Designing an antibody Fv against a Klebsiella Hha/YmoA family protein

The surface this antibody covers is a small patch: parts of two helices and the loop between them, with charged, polar and hydrophobic side chains close together. It belongs to an Hha/YmoA family nucleoid-associated regulatory protein from the Klebsiella/Raoultella group. None of these binders has been made or tested; structures and outcomes alike are computed.

The target sequence: MREKAELPGRMELVRKLRRIHSKETLELVVAHMEEKLPSGQREVLRSAADHRRAELVTGQFFDRVPSYVWRYVR

The starting Fv: VH: EVQLVESGAEVKKPGSSVKVSCKASGGTFDHFSFSWVRQAPGQGLEWMGGILIEFDFTNYAQKFQGRVTITADRSTSTVYMELSGLRSEDTAVYYCARAPGPDFDDKNDLWGRGTLVTVSS VL: QSVLTQPPSASGTPGQRVTISCSGSSSNTGENYVYWYQQLPGTAPKLLIYRNKERHSGVPDRFSGSKSGTSASLAISGLRSEDEADYYCATGRHIIVYTVFGGGTKLTVL

Numbering is sequential along each chain, not an antibody scheme. Binder residues carry VH or VL, and residues without a chain label belong to the target.

At the start, VH Phe55 lies against target Lys16, Leu17, Ile20 and Val29, and VH Phe57 against Leu28 and His32. VH His31 and VH Glu54 meet Arg19, while VH Asp103 hydrogen-bonds to Ser22. A script chooses replacements and applies them to the incumbent, the best design so far.

1. After VH His31 to Asp and VH Asp103 to Asn, does the Fv bind more or less avidly? Result: less avidly, the prediction says. In the incumbent, VH His31 rests on Arg19 and makes a backbone hydrogen bond to it, while VH Asp103 bonds to Ser22. The variant cannot be placed reliably on the target, so neither replacement can be singled out.

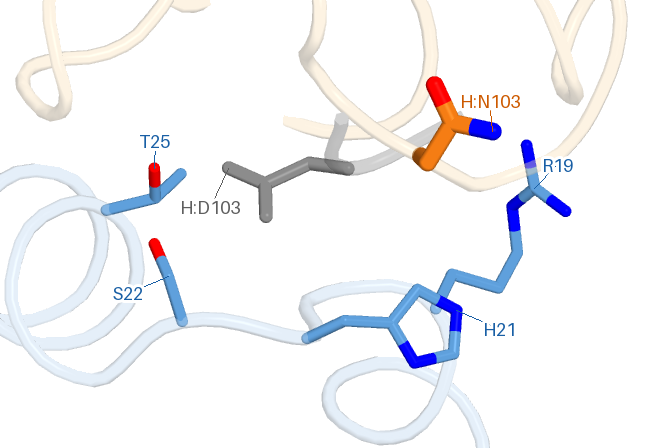
VH Asp103 to Asn, overlaid on the earlier pose, with the old side chain gray, the new one orange, and target Arg19, His21, Ser22 and Thr25 blue. In every panel, a dashed line is a polar contact in that particular model; only those that persist from model to model count as bonds in the text.

2. Would a design with VH His31 to Asp and VL Val97 to Lys outcompete the incumbent? Result: no, it is predicted to lose badly. The replacements put an acid at a position facing Arg19 and a long, charged side chain where valine grazed Leu28. No dependable binding arrangement emerges to explain the loss.

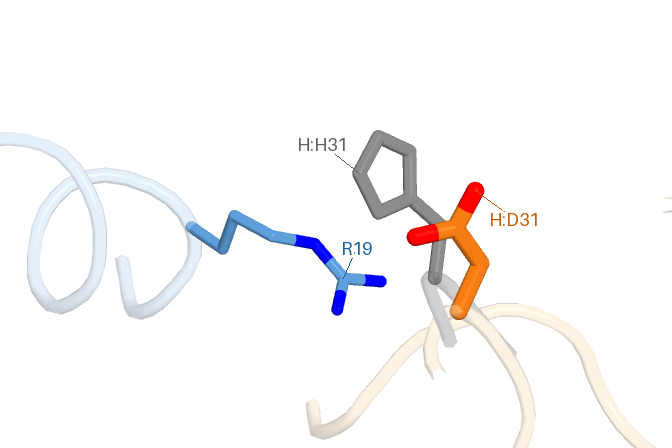
VH His31 to Asp beside target Arg19.

3. Do VH Ser33 to Ala, VH Pro102 to Ser and VH Asp103 to Asn bring a gain in affinity? Result: yes, predicted affinity improves, and all three carry forward. VH Asn103 gives up the aspartate's bonds to Ser22 and leans on His21, while VH Asp105 gains contact with His21 and a hydrogen bond to its backbone. VH Ser102 brushes Arg19 and His21, and VH Ala33 has no steady contact. Elsewhere, VH Phe55 reaches Met33, though backbone bonds to Arg19 and Lys16 go. Removing a proline and a charge may help CDR-H3 settle against the target's loop.

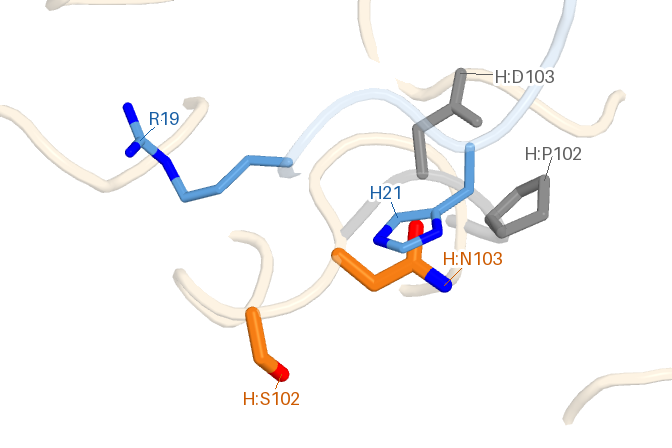
VH Asp103 to Asn and VH Pro102 to Ser near target Arg19 and His21, with the old binder overlaid on the new pose.

4. Are VH Glu54 to Asp and VH Phe55 to Tyr likely to hurt the interaction? Result: yes, modelled binding weakens. The shorter acid keeps the salt bridge to Arg19, and the tyrosine hydrogen-bonds to the Lys16 backbone but misses Met33. VH Asn103 and VH Asp105 also lose their hold on His21, which may outweigh the new bonding.

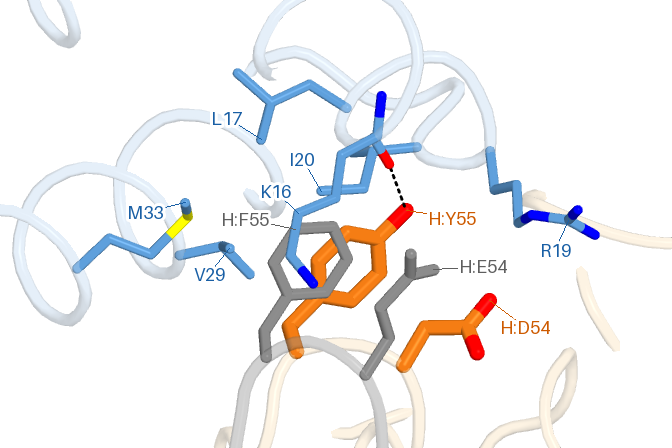
VH Phe55 to Tyr and VH Glu54 to Asp among target Lys16, Leu17, Arg19, Ile20, Val29 and Met33.

5. With VH Asp56 to Asn, VH Asn103 to Asp, VH Asp105 to Glu and VL His94 to Leu, is binding tighter or looser? Result: far looser, by prediction. In the incumbent, VH Asp56 pairs with Lys36, VH Asn103 touches His21, VH Asp105 bonds to His21 and Ser22, and VL His94 touches Thr25. The variant finds no convincing fit. Hydrogen bonds depend on reach and angle, so even conservative replacements could disrupt them.

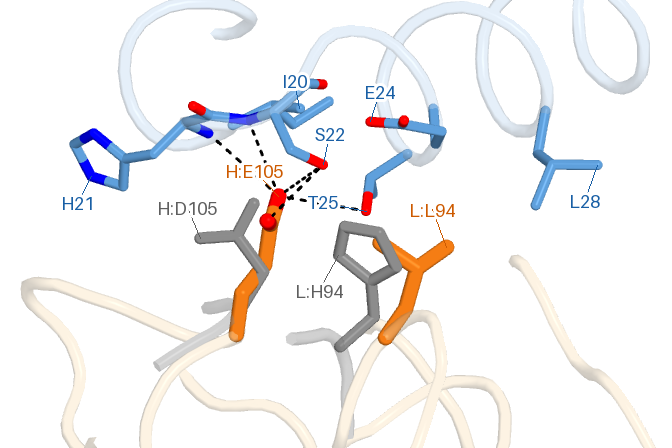
VH Asp105 to Glu and VL His94 to Leu near target His21, Ser22, Glu24 and Thr25.

6. Would VH Thr28 to Asn, VH His31 to Asp and VH Gly101 to Asn beat the incumbent to the target? Result: no, this design is expected to lose. VH Asp31 adds a salt bridge to Arg19, and VH Glu54 gains one to Lys16. VH Asn28 stays clear of the target, and VH Asn101 only skims Arg19, as the glycine did. VH Asp105 stops pressing against His21, a possible cost, but the contacts do not clearly explain the decline.

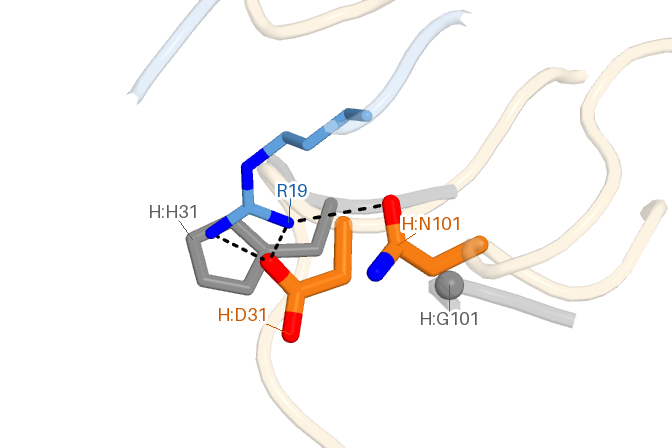
VH His31 to Asp and VH Gly101 to Asn around target Arg19.

7. Does affinity rise with VH Phe55 to Ser, VH Asp56 to Tyr, VH Asp105 to Thr and VL Arg93 to Asn? Result: no, computed affinity falls sharply. Serine is too small and polar to stand in for a ring covering Leu17, Ile20, Val29 and Met33. The design also removes the charged partners of Lys36 and Glu24, along with the carboxylate that holds the target's loop. With no trustworthy model of the complex, any of these could be responsible.

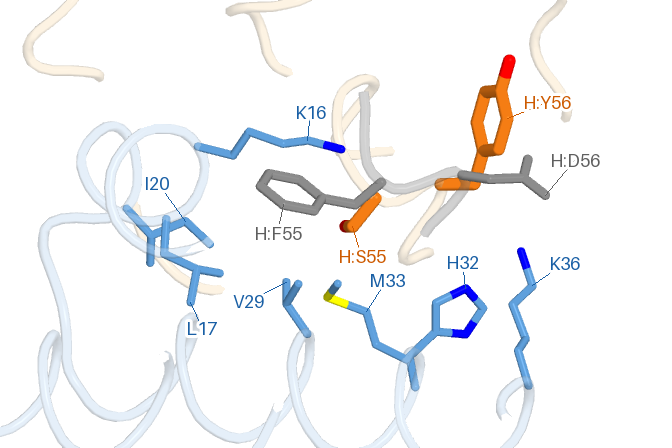
VH Phe55 to Ser and VH Asp56 to Tyr, overlaid on the earlier pose, near target Leu17, Ile20, Val29, His32, Met33 and Lys36.

8. Should we expect VH His31 to Asp and VH Asp105 to Asn to harm binding? Result: yes, the predicted interaction suffers. VH Asn105 still touches His21 but lacks the aspartate's hydrogen bonds to His21 and Ser22, and VL Arg93 parts from Glu24. New salt bridges from VH Asp31 to Arg19 and VH Glu54 to Lys16 apparently fail to compensate.

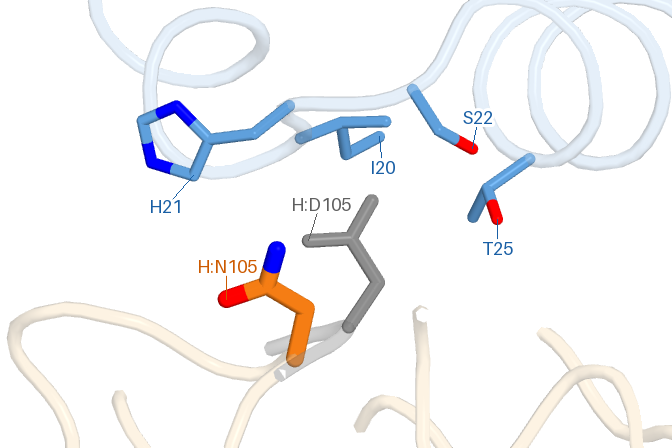
VH Asp105 to Asn beside target Ile20, His21, Ser22 and Thr25.

9. After VL Ile96 to Val and VL Val97 to Lys, does the Fv hold the target more or less avidly? Result: more avidly, as modelled, and this becomes the incumbent. VL Val96 grazes Thr25 just as the isoleucine did. VL Lys97 trades the valine's contact with Leu28 for one with Glu24, which VL Arg93 no longer lies against. A positive side chain plausibly suits this acidic spot, although no salt bridge appears for it. The same lysine appears in design 2, so its surroundings seem to matter.

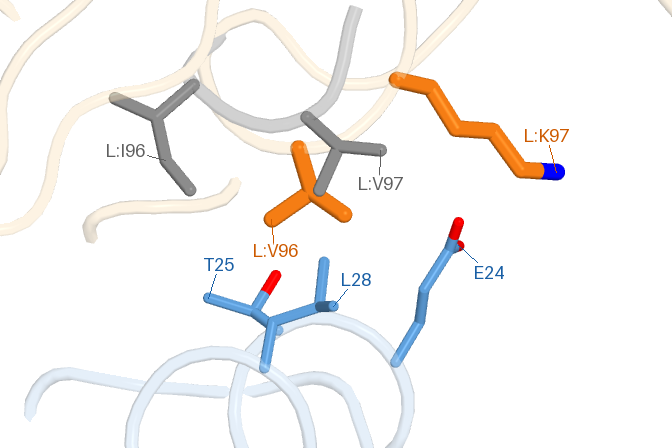
VL Val97 to Lys and VL Ile96 to Val near target Glu24, Thr25 and Leu28.

10. Could VH His31 to Asp, VH Gly101 to Asn and VL Asn32 to Phe outcompete the incumbent? Result: no, the predicted binding is much weaker. In the incumbent, both VH His31 and the backbone of VH Gly101 hydrogen-bond to Arg19. The variant exchanges those bonds for a salt bridge from VH Asp31, perhaps a poor trade. VL Phe32 makes no lasting target contact, though an indirect effect is possible.

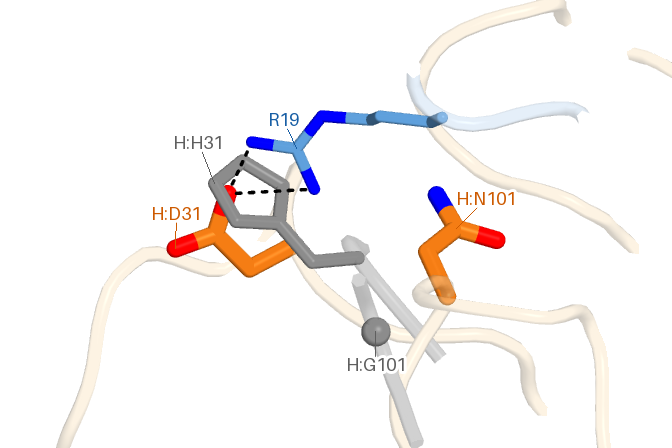
VH His31 to Asp and VH Gly101 to Asn next to target Arg19.

11. Is the combination of VH His31 to Arg, VH Leu52 to Phe and VH Phe57 to Tyr a gain in affinity? Result: no, it greatly reduces predicted affinity. VH Arg31 loses the histidine's hydrogen bond and sets a positive charge beside Arg19, which probably repels it. VH Phe52 meets Val29 more fully than the leucine did, but VH Tyr57 lets go of Leu28, and VH Phe55 loses a backbone bond to His32.

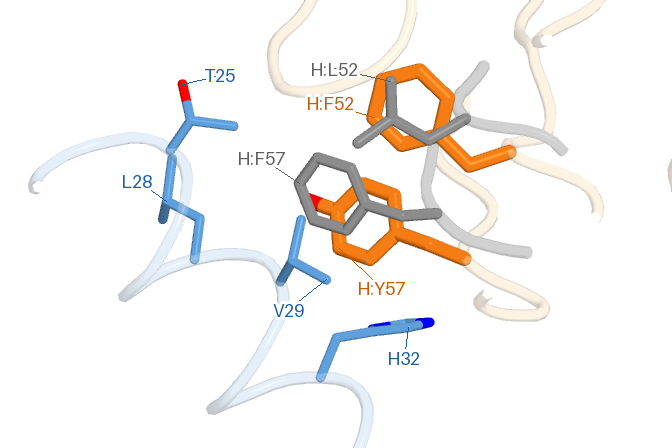
VH Phe57 to Tyr and VH Leu52 to Phe with target Thr25, Leu28, Val29 and His32.

12. Will VH Glu54 to Leu, VH Gly101 to Asn, VH Asn108 to Phe and VL Arg93 to Asp hurt the interaction? Result: no, they are predicted to help, and all four are kept. The Fv shifts on the target. VH Leu54 gives up the salt bridge to Arg19 and lies against Lys16 and Arg19, whose long hydrocarbon stems can suit a leucine. VH Asn101 hydrogen-bonds to His21, and the backbones of VH Pro100 and VH Ser102 bond to Arg19 in place of the glycine's. VH Phe108 and VL Asp93 have no steady contact, so the VL Arg93 salt bridge to Glu24 goes, as do backbone bonds to His32 and contact with Met33. The closer fit of CDR-H3 may more than repay these losses.

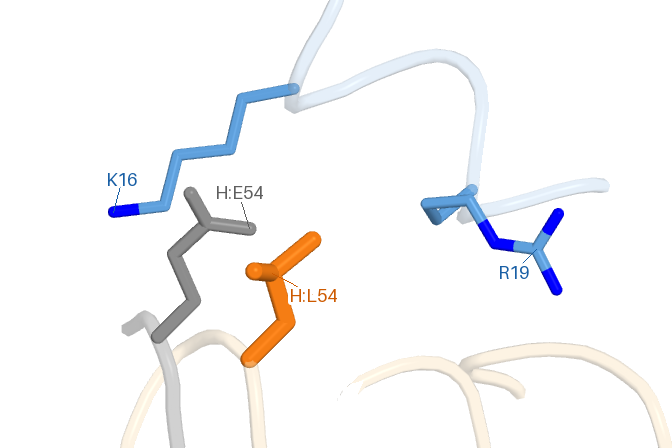
VH Glu54 to Leu beside target Lys16 and Arg19.

13. Do VH His31 to Asp and VH Asn103 to Ser make binding more or less avid? Result: apparently neither; predicted binding is about the same, and the incumbent stays. VH Ser103 keeps the hydrogen bonds to the His21 and Ser22 backbone, though it rests on Thr25 instead of those residues. VH Asp31 preserves the histidine's contacts with Arg19 and adds a salt bridge, without a net benefit to the design.

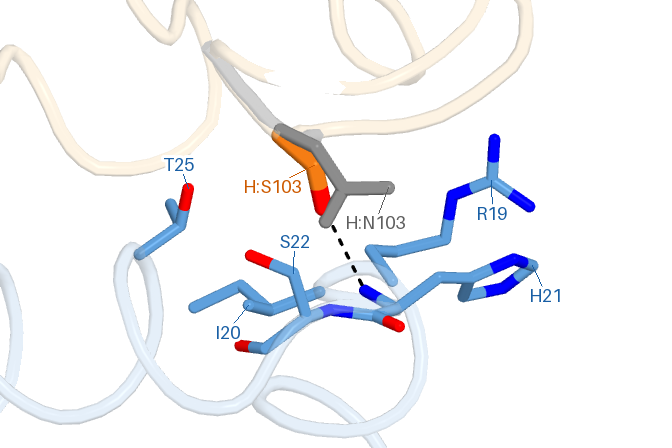
VH Asn103 to Ser near target His21, Ser22 and Thr25.

14. Would VH His31 to Asp with VH Asn103 to Thr outcompete the incumbent? Result: plausibly not; they are evenly matched in the prediction, so nothing carries forward. VH Asp31 again pairs with Arg19. The threonine bonds to the His21 backbone but merely touches Ser22, and VH Phe104 stops resting on Thr25. VH position 103 seems to tolerate several small, neutral polar side chains.

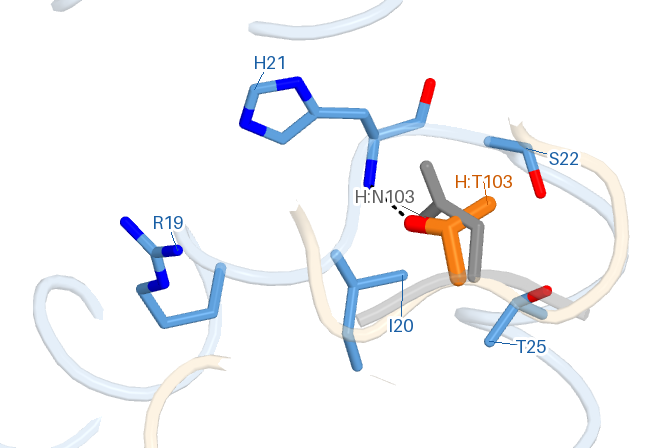
VH Asn103 to Thr near target His21, Ser22 and Thr25.

15. Do VH Phe32 to His and VH Lys107 to Tyr raise affinity? Result: yes, computed affinity improves, and both are adopted. Neither position touches the target steadily before or after, so the contacts do not explain the gain. An effect on the shape of the binding loops is one possibility.

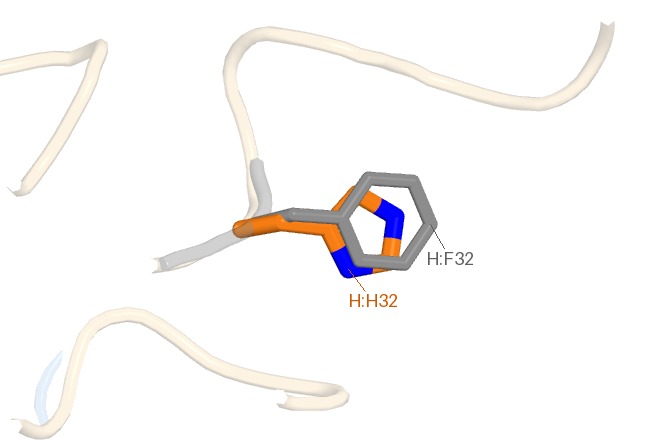
VH Phe32 to His, with no target residue close enough to draw.

16. Are VH Leu52 to Ile, VH Leu54 to Ile, VH Phe55 to Tyr and VH Phe104 to Tyr likely to damage the interaction? Result: yes, severely, according to the prediction. The incumbent's side chains here span the contact from Lys16 to Val29, with VH Phe104 lying on Thr25 and Leu28. The variant's placement is uncertain. Moved branch points and added hydroxyls may together spoil a close hydrophobic fit.

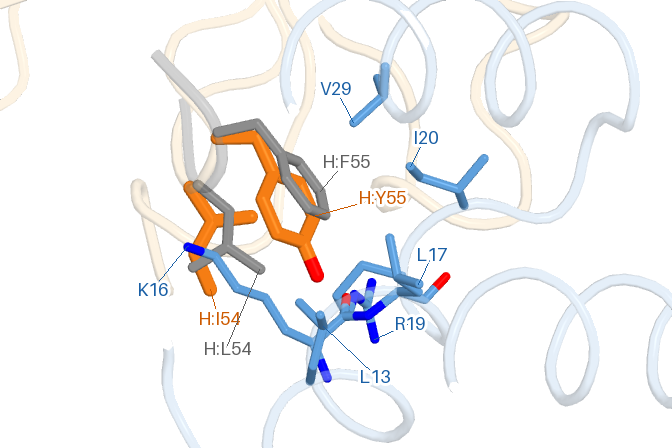
VH Phe55 to Tyr and VH Leu54 to Ile, overlaid on the earlier pose, near target Lys16, Leu17, Arg19, Ile20 and Val29.

The best overall is design 15, which also carries the replacements from designs 3, 9 and 12. It is predicted to be far better than the start, and its interface is modelled with confidence.

Its sequence: VH: EVQLVESGAEVKKPGSSVKVSCKASGGTFDHHAFSWVRQAPGQGLEWMGGILILFDFTNYAQKFQGRVTITADRSTSTVYMELSGLRSEDTAVYYCARAPNSNFDDYFDLWGRGTLVTVSS VL: QSVLTQPPSASGTPGQRVTISCSGSSSNTGENYVYWYQQLPGTAPKLLIYRNKERHSGVPDRFSGSKSGTSASLAISGLRSEDEADYYCATGDHIVKYTVFGGGTKLTVL

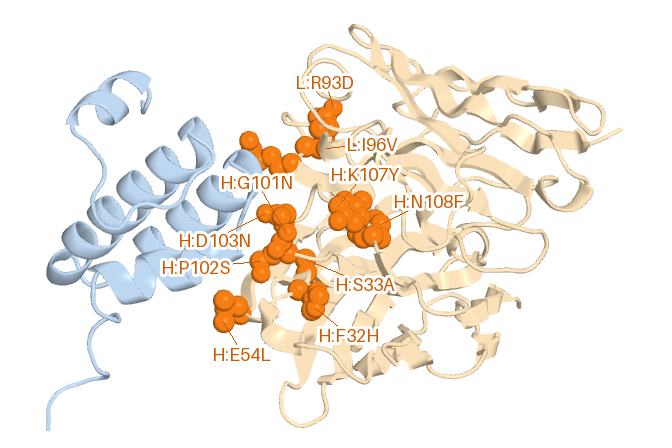
The final complex, with the target pale blue, the binder pale orange and side chains that differ from the start as orange spheres.

What does this target want from a binder? The predictions favor hydrophobic cover for its helices: VH Phe55 on Leu17, Ile20 and Val29, VH Phe57 on Leu28, Val29 and His32, VH Phe104 on Thr25 and Leu28, and VH Leu54 along Lys16 and Arg19. They also favor a CDR-H3 that hydrogen-bonds to the stretch from Arg19 to Ser22, using the backbone at VH 100 and VH 102, asparagine at VH 101 in the final setting, a small neutral polar residue at VH 103 and aspartate at VH 105. VH His31 rests on Arg19, while VL His94 and VL Lys97 cover Glu24.

The predictions discourage a positive charge facing Arg19, tyrosine or serine in place of the contacting phenylalanines, and replacing VH Asp105, although each warning comes from designs with several replacements. They also give little reason to chase salt bridges: no design with VH Asp31 beats its incumbent, while design 12 gives up salt bridges and improves.